The target, a PDZ domain-containing protein from Acidobacteriota, posed a problem of mixed chemistry. Its site combined strands, whose polar backbone needs hydrogen-bond partners once water is displaced, with helices bearing aliphatic and aromatic side chains, and charged residues lay among them.

Target sequence: MPSYADSSDGLKLDGVREGSPAEKAGLKAGDKVVKLAGRDVRNVYDYTQALSEMKAGQEYEVEVLRDGQRLTFKITPAVRK

The starting binder was an antibody Fv: VH: EVQLVESGGGLVQPGGSLRLSCAASGFTFGKSSMHWVRQAPGKGLEWVAAIAVLLGDTYYADSVKGRFTISADTSKNTAYLQMNSLRAEDTAVYYCSRIDPPNLTMVWGQGTLVTVSS VL: DIQMTQSPSSLSASVGDRVTITCRASQDISRFLAWYQQKPGKAPKLLIYSADKLESGVPSRFSGSRSGTDFTLTISSLQPEDFATYYCQQLGFFTTTFGQGTKVEIK

Predicted starting complex, target first:
Amino acid sequence: MPSYADSSDGLKLDGVREGSPAEKAGLKAGDKVVKLAGRDVRNVYDYTQALSEMKAGQEYEVEVLRDGQRLTFKITPAVRK
Amino acid sequence: EVQLVESGGGLVQPGGSLRLSCAASGFTFGKSSMHWVRQAPGKGLEWVAAIAVLLGDTYYADSVKGRFTISADTSKNTAYLQMNSLRAEDTAVYYCSRIDPPNLTMVWGQGTLVTVSS
Amino acid sequence: DIQMTQSPSSLSASVGDRVTITCRASQDISRFLAWYQQKPGKAPKLLIYSADKLESGVPSRFSGSRSGTDFTLTISSLQPEDFATYYCQQLGFFTTTFGQGTKVEIK
Repeated sequence: MPSYADSSDGLKLDGVREGSPAEKAGLKAGDKVVKLAGRDVRNVYDYTQALSEMKAGQEYEVEVLRDGQRLTFKITPAVRK
Repeated sequence: EVQLVESGGGLVQPGGSLRLSCAASGFTFGKSSMHWVRQAPGKGLEWVAAIAVLLGDTYYADSVKGRFTISADTSKNTAYLQMNSLRAEDTAVYYCSRIDPPNLTMVWGQGTLVTVSS
Repeated sequence: DIQMTQSPSSLSASVGDRVTITCRASQDISRFLAWYQQKPGKAPKLLIYSADKLESGVPSRFSGSRSGTDFTLTISSLQPEDFATYYCQQLGFFTTTFGQGTKVEIK
């Protein structure tokens, strides 16, 4: 469940689309995103702000909580086409 | 002008499958989240699924997890809802919608009817 | 999960009446609440977004307000075309929840 409150909850994913940037980066269902493209992600609002700043084809870091561990992955939004 | 056009609804037997499509135009598809919302006859609105198109992360209502899959094809500006193991309670008008930051406003399609009946 | 409790479930009113409909969120949702009007056989029509901002083309008799987790839709002087069902919606980028709806009927 996403959080709108100002807290350290992060954003929990229910899944990733096959072939997507999230899947290729190694993100999985159940991951809680806590940082994206240099922005702390405490809630859905922070997540959408980070998305608005990202550019296709550019590599960014994403940090998640998975099974109590903080993990960092590289994610590249797809170039259109 | 933003347009969302749903298709793929119809009559299907319990246990069957359908794939809904939502053709989108008039906005930056890759920066949007795409949603499906349904309304059973005489009932209220129920959110079903969403995809954040840019990165491809997906989200589902508990009532459909494991049975429905949302996806998007950015080359066609189209979102899809693959519905499997359909049940009578899935009977509804299915609306495609999109949310665009920063105001988190939602735009709706016209809906497509799915009837699950013997 | 965020629950939206909308009230009343229905109301009867006359043309010219002031009508208020409320939604309460189960937790803080900031300003991310919208109000919709829906008539039979049609998709919901956006009236108010971001709690209190009027959508383009919507008559000024519609207004929204927020106090903490309590949100109100007001119709200052009900018109014949306003008899419909109204929904609030909590909006996130990737998940959303609707109130149960309020049917506004002619008295």

Nothing was measured in a laboratory: all structures were computed, and each effect was judged from the predicted interface. Numbering is sequential along each chain. Binder residues are marked heavy or light, and unmarked residues belong to the target.

## Step 1: heavy D57T and heavy P102L

Together, heavy D57T and heavy P102L were computed to be strongly favorable. In CDR-H2, the aspartate had rested against target L13 and Y47 and hydrogen-bonded to the tyrosine, whereas threonine kept only L13. Heavy position 102 had no consistent contact with either side chain. The binder shifted, bringing heavy A52 against Y47, heavy T58 against R17 and heavy Y59 against K12. Removing a charge from a largely nonpolar patch may have helped, although neither substitution was isolated. This design became the running best.

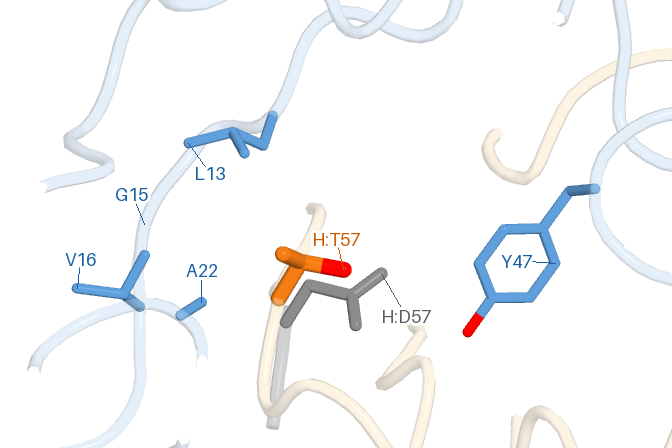
Heavy D57T is shown near target L13 and Y47, with the old side chain gray, the new one orange and target residues blue. Throughout, dashed lines are the polar contacts of just the one model drawn; the text counts only contacts that most of the models share.

## Step 2: heavy T58P and heavy Y59F

Heavy T58P with heavy Y59F was predicted to be severely damaging and was dropped. The threonine had formed main-chain hydrogen bonds with target D14 and G15. Proline, which lacks an amide hydrogen, merely lay against G15, V16 and R17. In the shifted complex, phenylalanine kept the tyrosine's contact with L13 but lost K12. Broken strand pairing was a likely contributor.

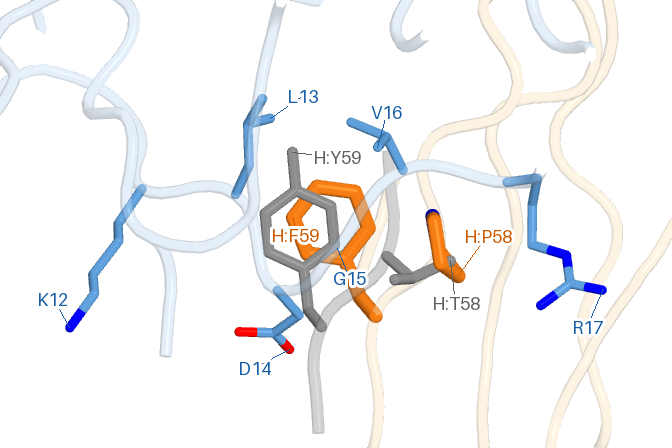
Heavy T58P and heavy Y59F are shown along target K12 to R17.

## Step 3: heavy A52I and heavy G56Q

The pairing of heavy A52I and heavy G56Q was computed to be highly unfavorable, leaving the running best unchanged. Isoleucine met target L51 where alanine had met Y47. Glutamine preserved the glycine's backbone bond to R17 and added packing against R17 and S20, but neighboring heavy L55 lost its bond to S20 and its contact with L36. Extra bulk may have unseated the loop.

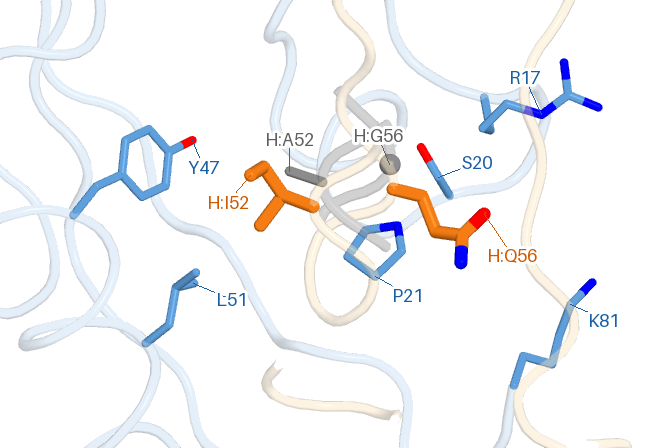
Heavy G56Q and heavy A52I appear with target R17, S20, Y47 and L51.

## Step 4: heavy P101R and light Q27L

Heavy P101R and light Q27L were jointly predicted to be very damaging and were not kept. Arginine touched target T48, as proline had. In CDR-L1, glutamine had hydrogen-bonded to the backbone of S7, while leucine, whose side chain cannot, lay against Y4. Either the lost bond or the new charge could have mattered.

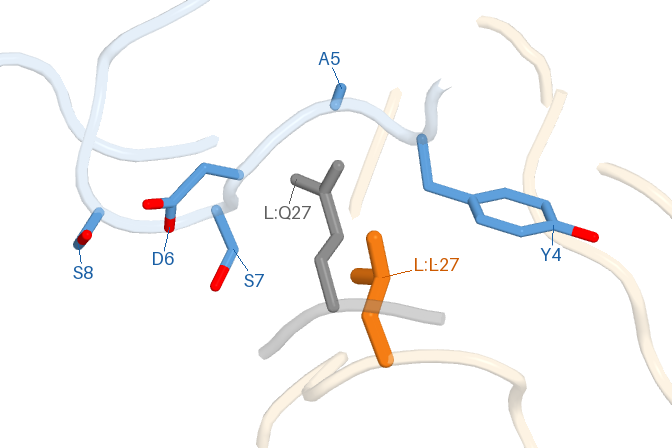
Light Q27L is drawn beside target Y4 to S8.

## Step 5: heavy T58Y and light F93L

Combining heavy T58Y with light F93L was computed to be strongly unfavorable, so the running best stood. Tyrosine maintained the main-chain pairing with target D14 and G15 but lay over D14, G15 and V16, giving up R17 and the threonine's side-chain bond to G15. The light-chain leucine contacted T48 and L51 in place of L11, and heavy P101 left T48. The cost could not be assigned to one substitution.

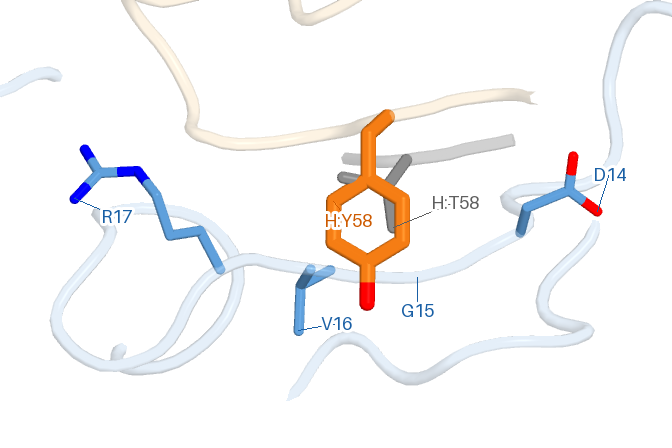
Heavy T58Y is shown with target D14, G15, V16 and R17.

## Step 6: heavy L104Y and light Q27L

Heavy L104Y plus light Q27L was predicted to be severely damaging and was discarded. Tyrosine retained the leucine's contact with target Y45. Light position 27 again lost its bond to S7, this time meeting M1. The binder moved, and light G92 lost its backbone bond to V44. The repeated result cast suspicion on light Q27L without isolating it.

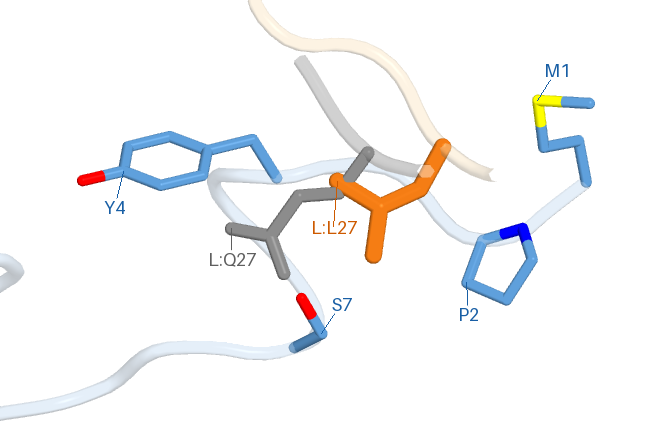
Light Q27L appears near target M1 and S7, with the old binder laid onto the new pose.

## Step 7: heavy K31P and light F32Y

Introducing heavy K31P and light F32Y was computed to be very unfavorable, and neither was retained. The lysine had only grazed target L51, S52 and M54, and proline found no lasting partner. Either aromatic ring at light position 32 rested on Y45. These local changes explained little, although the binder also shifted, separating heavy A52 from Y47 and heavy L55 from L36.

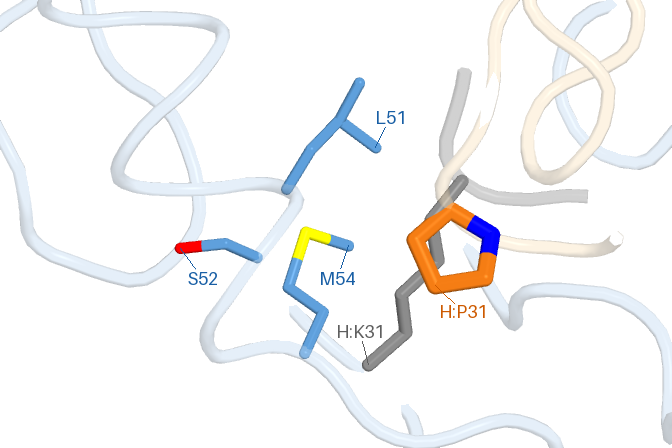
Heavy K31P is shown near target L51, S52 and M54.

## Step 8: heavy G56S and heavy T57L

The adjacent substitutions heavy G56S and heavy T57L were predicted to be highly damaging and were set aside. Leucine added target Y47 to the threonine's contact with L13. Serine touched R17 but lacked the glycine's backbone bond to it, and heavy L55 lost its bond to S20. Added nonpolar contact apparently could not offset a disturbed main chain.

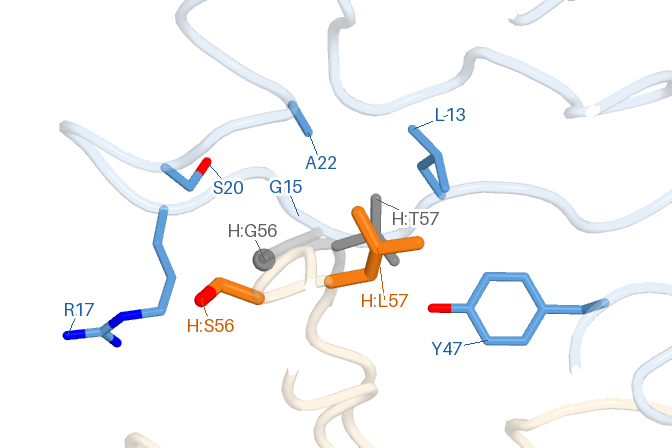
Heavy T57L and heavy G56S are drawn with target L13, R17, S20 and Y47.

## Step 9: heavy T58L and light G92N

Heavy T58L with light G92N was predicted to be advantageous, and both entered the running best. Leucine gave up the threonine's side-chain bond to target G15 but kept the main-chain pairing and covered G15, V16 and R17. The hydroxyl was thus dispensable here, and unlike proline or tyrosine, leucine preserved the pairing and the R17 contact together. In CDR-L3, asparagine retained the glycine's backbone bond to V44 while adding packing and a hydrogen bond with N43. Either substitution could have supplied the gain.

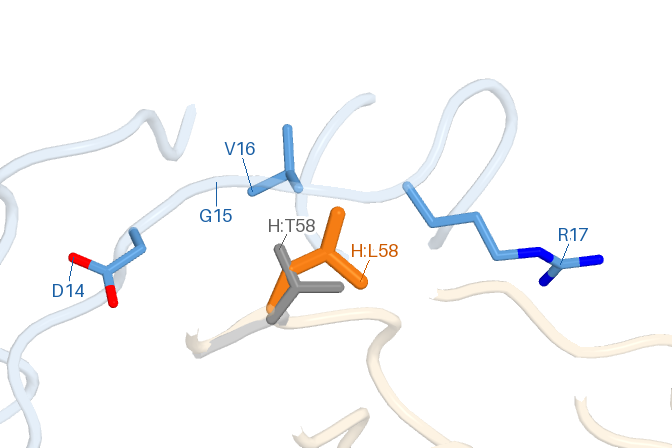
Heavy T58L is shown beside target D14, G15, V16 and R17.

## Step 10: heavy L54P and light F94P

Against the new running best, heavy L54P and light F94P were computed to be strongly unfavorable and were dropped. The heavy-chain proline kept target L51 but lost P77, and the light-chain proline kept L11 and V44 but lost Y47. Shorter reach and a constrained backbone were both plausible causes.

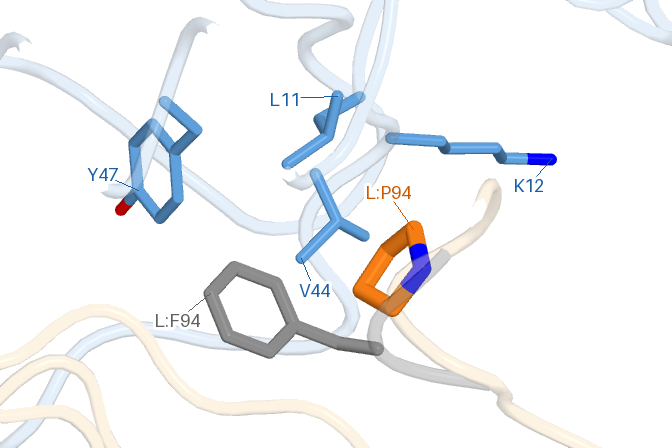
Light F94P appears with target L11, V44 and Y47.

## Step 11: heavy K31R and heavy L104M

Heavy K31R and heavy L104M were predicted to be tolerated, with no clear change, so the running best stayed. Where lysine had brushed target L51, arginine hydrogen-bonded to the backbone of L51 and M54. Methionine added V44 to the leucine's contact with Y45. The cost of ordering flexible side chains may have cancelled these gains.

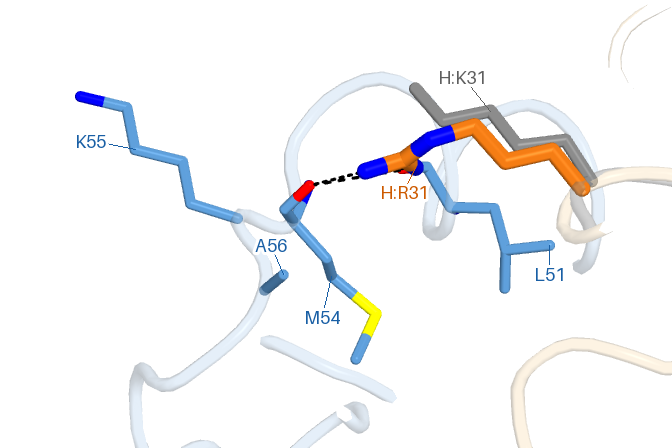
Heavy K31R is drawn near target L51 and M54.

## Step 12: heavy L55M and heavy G56A

The combination of heavy L55M and heavy G56A was computed to be unfavorable and was not carried forward. Methionine still met target L36 and I75 and also reached Y47, but the leucine's backbone bonds to S20 and A22 disappeared. Alanine kept the bond to R17 and packed against that residue. Main-chain bonding again seemed worth more than extra packing.

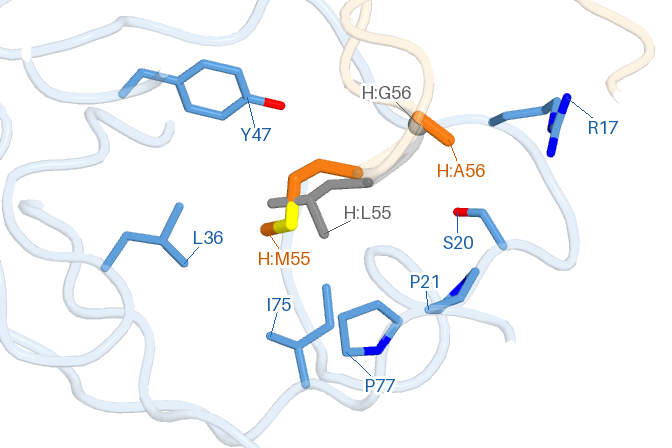
Heavy L55M and heavy G56A are shown among target R17, S20, L36, Y47 and I75.

## Step 13: heavy L55N and light F94M

Heavy L55N together with light F94M was predicted to be severely damaging and was discarded. The leucine had lain against target L36 and I75, and the phenylalanine against L11, V44 and Y47. The variant could not be placed reliably, so its contacts were unknown. A polar amide would be expected to suit the leucine's nonpolar surroundings poorly.

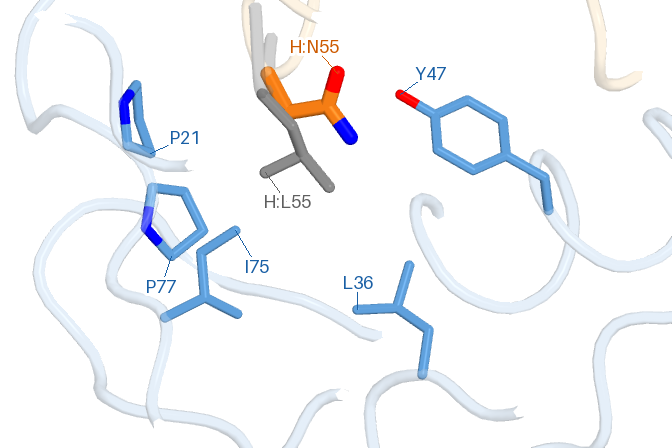
Heavy L55N appears near target L36 and I75, with the variant laid onto the earlier design's pose.

## Step 14: heavy P101L and light R31K

The effect of heavy P101L with light R31K was computed to be roughly neutral, and the running best was retained. Leucine kept the proline's packing against target T48 and added a backbone hydrogen bond to it, while heavy A52 lost Y47. The light-chain arginine had only skimmed Y45, so little was forfeited when lysine made no regular contact.

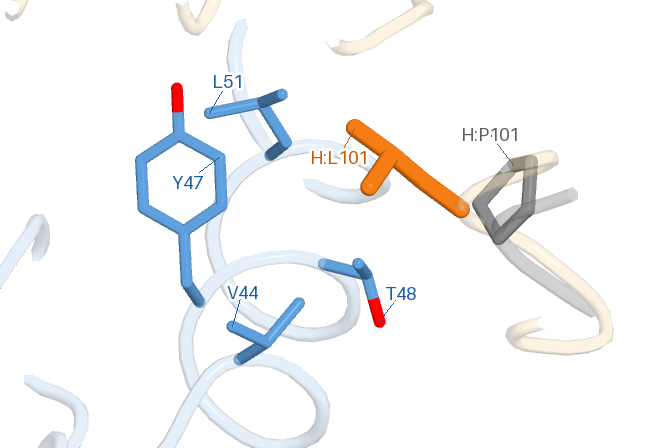
Heavy P101L is shown with target V44, Y47, T48 and L51.

## Step 15: heavy G56R and heavy L104Y

Heavy G56R and heavy L104Y were predicted to be very damaging and were not adopted. Arginine kept the backbone bond to target R17 and lay against R17 and S20, while heavy L58 lost R17. Tyrosine stayed on Y45, bonded to its backbone and reached V44, but heavy P101 lost T48. Every replacement of heavy G56, whether small, polar or charged, accompanied a setback. This suggested a need for glycine's size or backbone freedom, although none was tested alone.

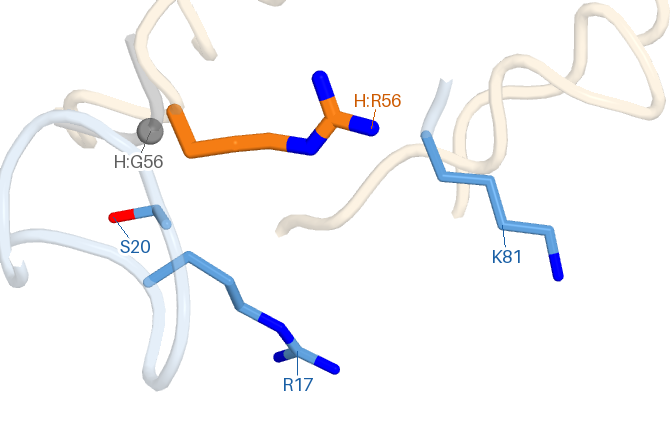
Heavy G56R is drawn with target R17, S20 and K81.

The best design overall came from step 9 and carried heavy D57T, heavy T58L, heavy P102L and light G92N. Its confidently modelled interface was computed to be far more favorable than the starting one.

Final sequence: VH: EVQLVESGGGLVQPGGSLRLSCAASGFTFGKSSMHWVRQAPGKGLEWVAAIAVLLGTLYYADSVKGRFTISADTSKNTAYLQMNSLRAEDTAVYYCSRIDPLNLTMVWGQGTLVTVSS VL: DIQMTQSPSSLSASVGDRVTITCRASQDISRFLAWYQQKPGKAPKLLIYSADKLESGVPSRFSGSRSGTDFTLTISSLQPEDFATYYCQQLNFFTTTFGQGTKVEIK

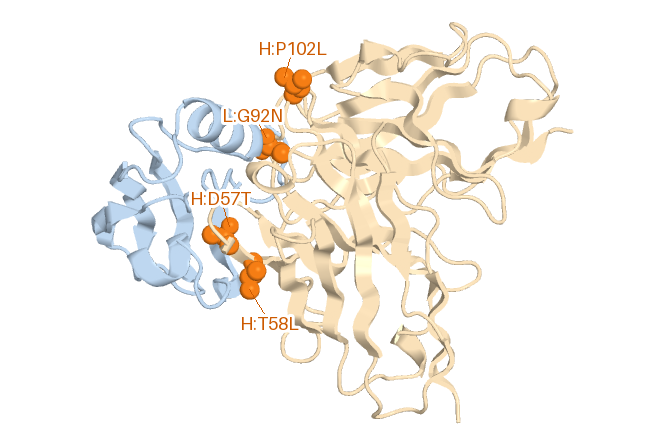
The whole final complex is shown with the target pale blue, the binder pale orange and side chains that differ from the start as orange spheres.

For this target, the predictions favored a binder whose heavy-chain backbone bonded to D14, G15, R17, S20 and A22. Along that stretch they favored leucine at heavy 55 against L36 and I75, glycine at heavy 56, a small uncharged residue at heavy 57 against L13, and leucine at heavy 58 across G15 to R17. Nonpolar heavy L54 and aromatic light F94 covered neighboring hydrophobic surface, the amides of light Q27 and light N92 bonded to S8 and N43, and heavy K65 formed a salt bridge with D14. Heavy positions 31, 101 and 104 accepted arginine, leucine and methionine, respectively, without clear benefit. Because substitutions came in pairs, individual preferences remained inferences. The predictions disfavored designs that replaced heavy L55 or heavy G56, introduced proline into the contacting loops, placed tyrosine at heavy 58 or heavy 104, or put leucine at light 27.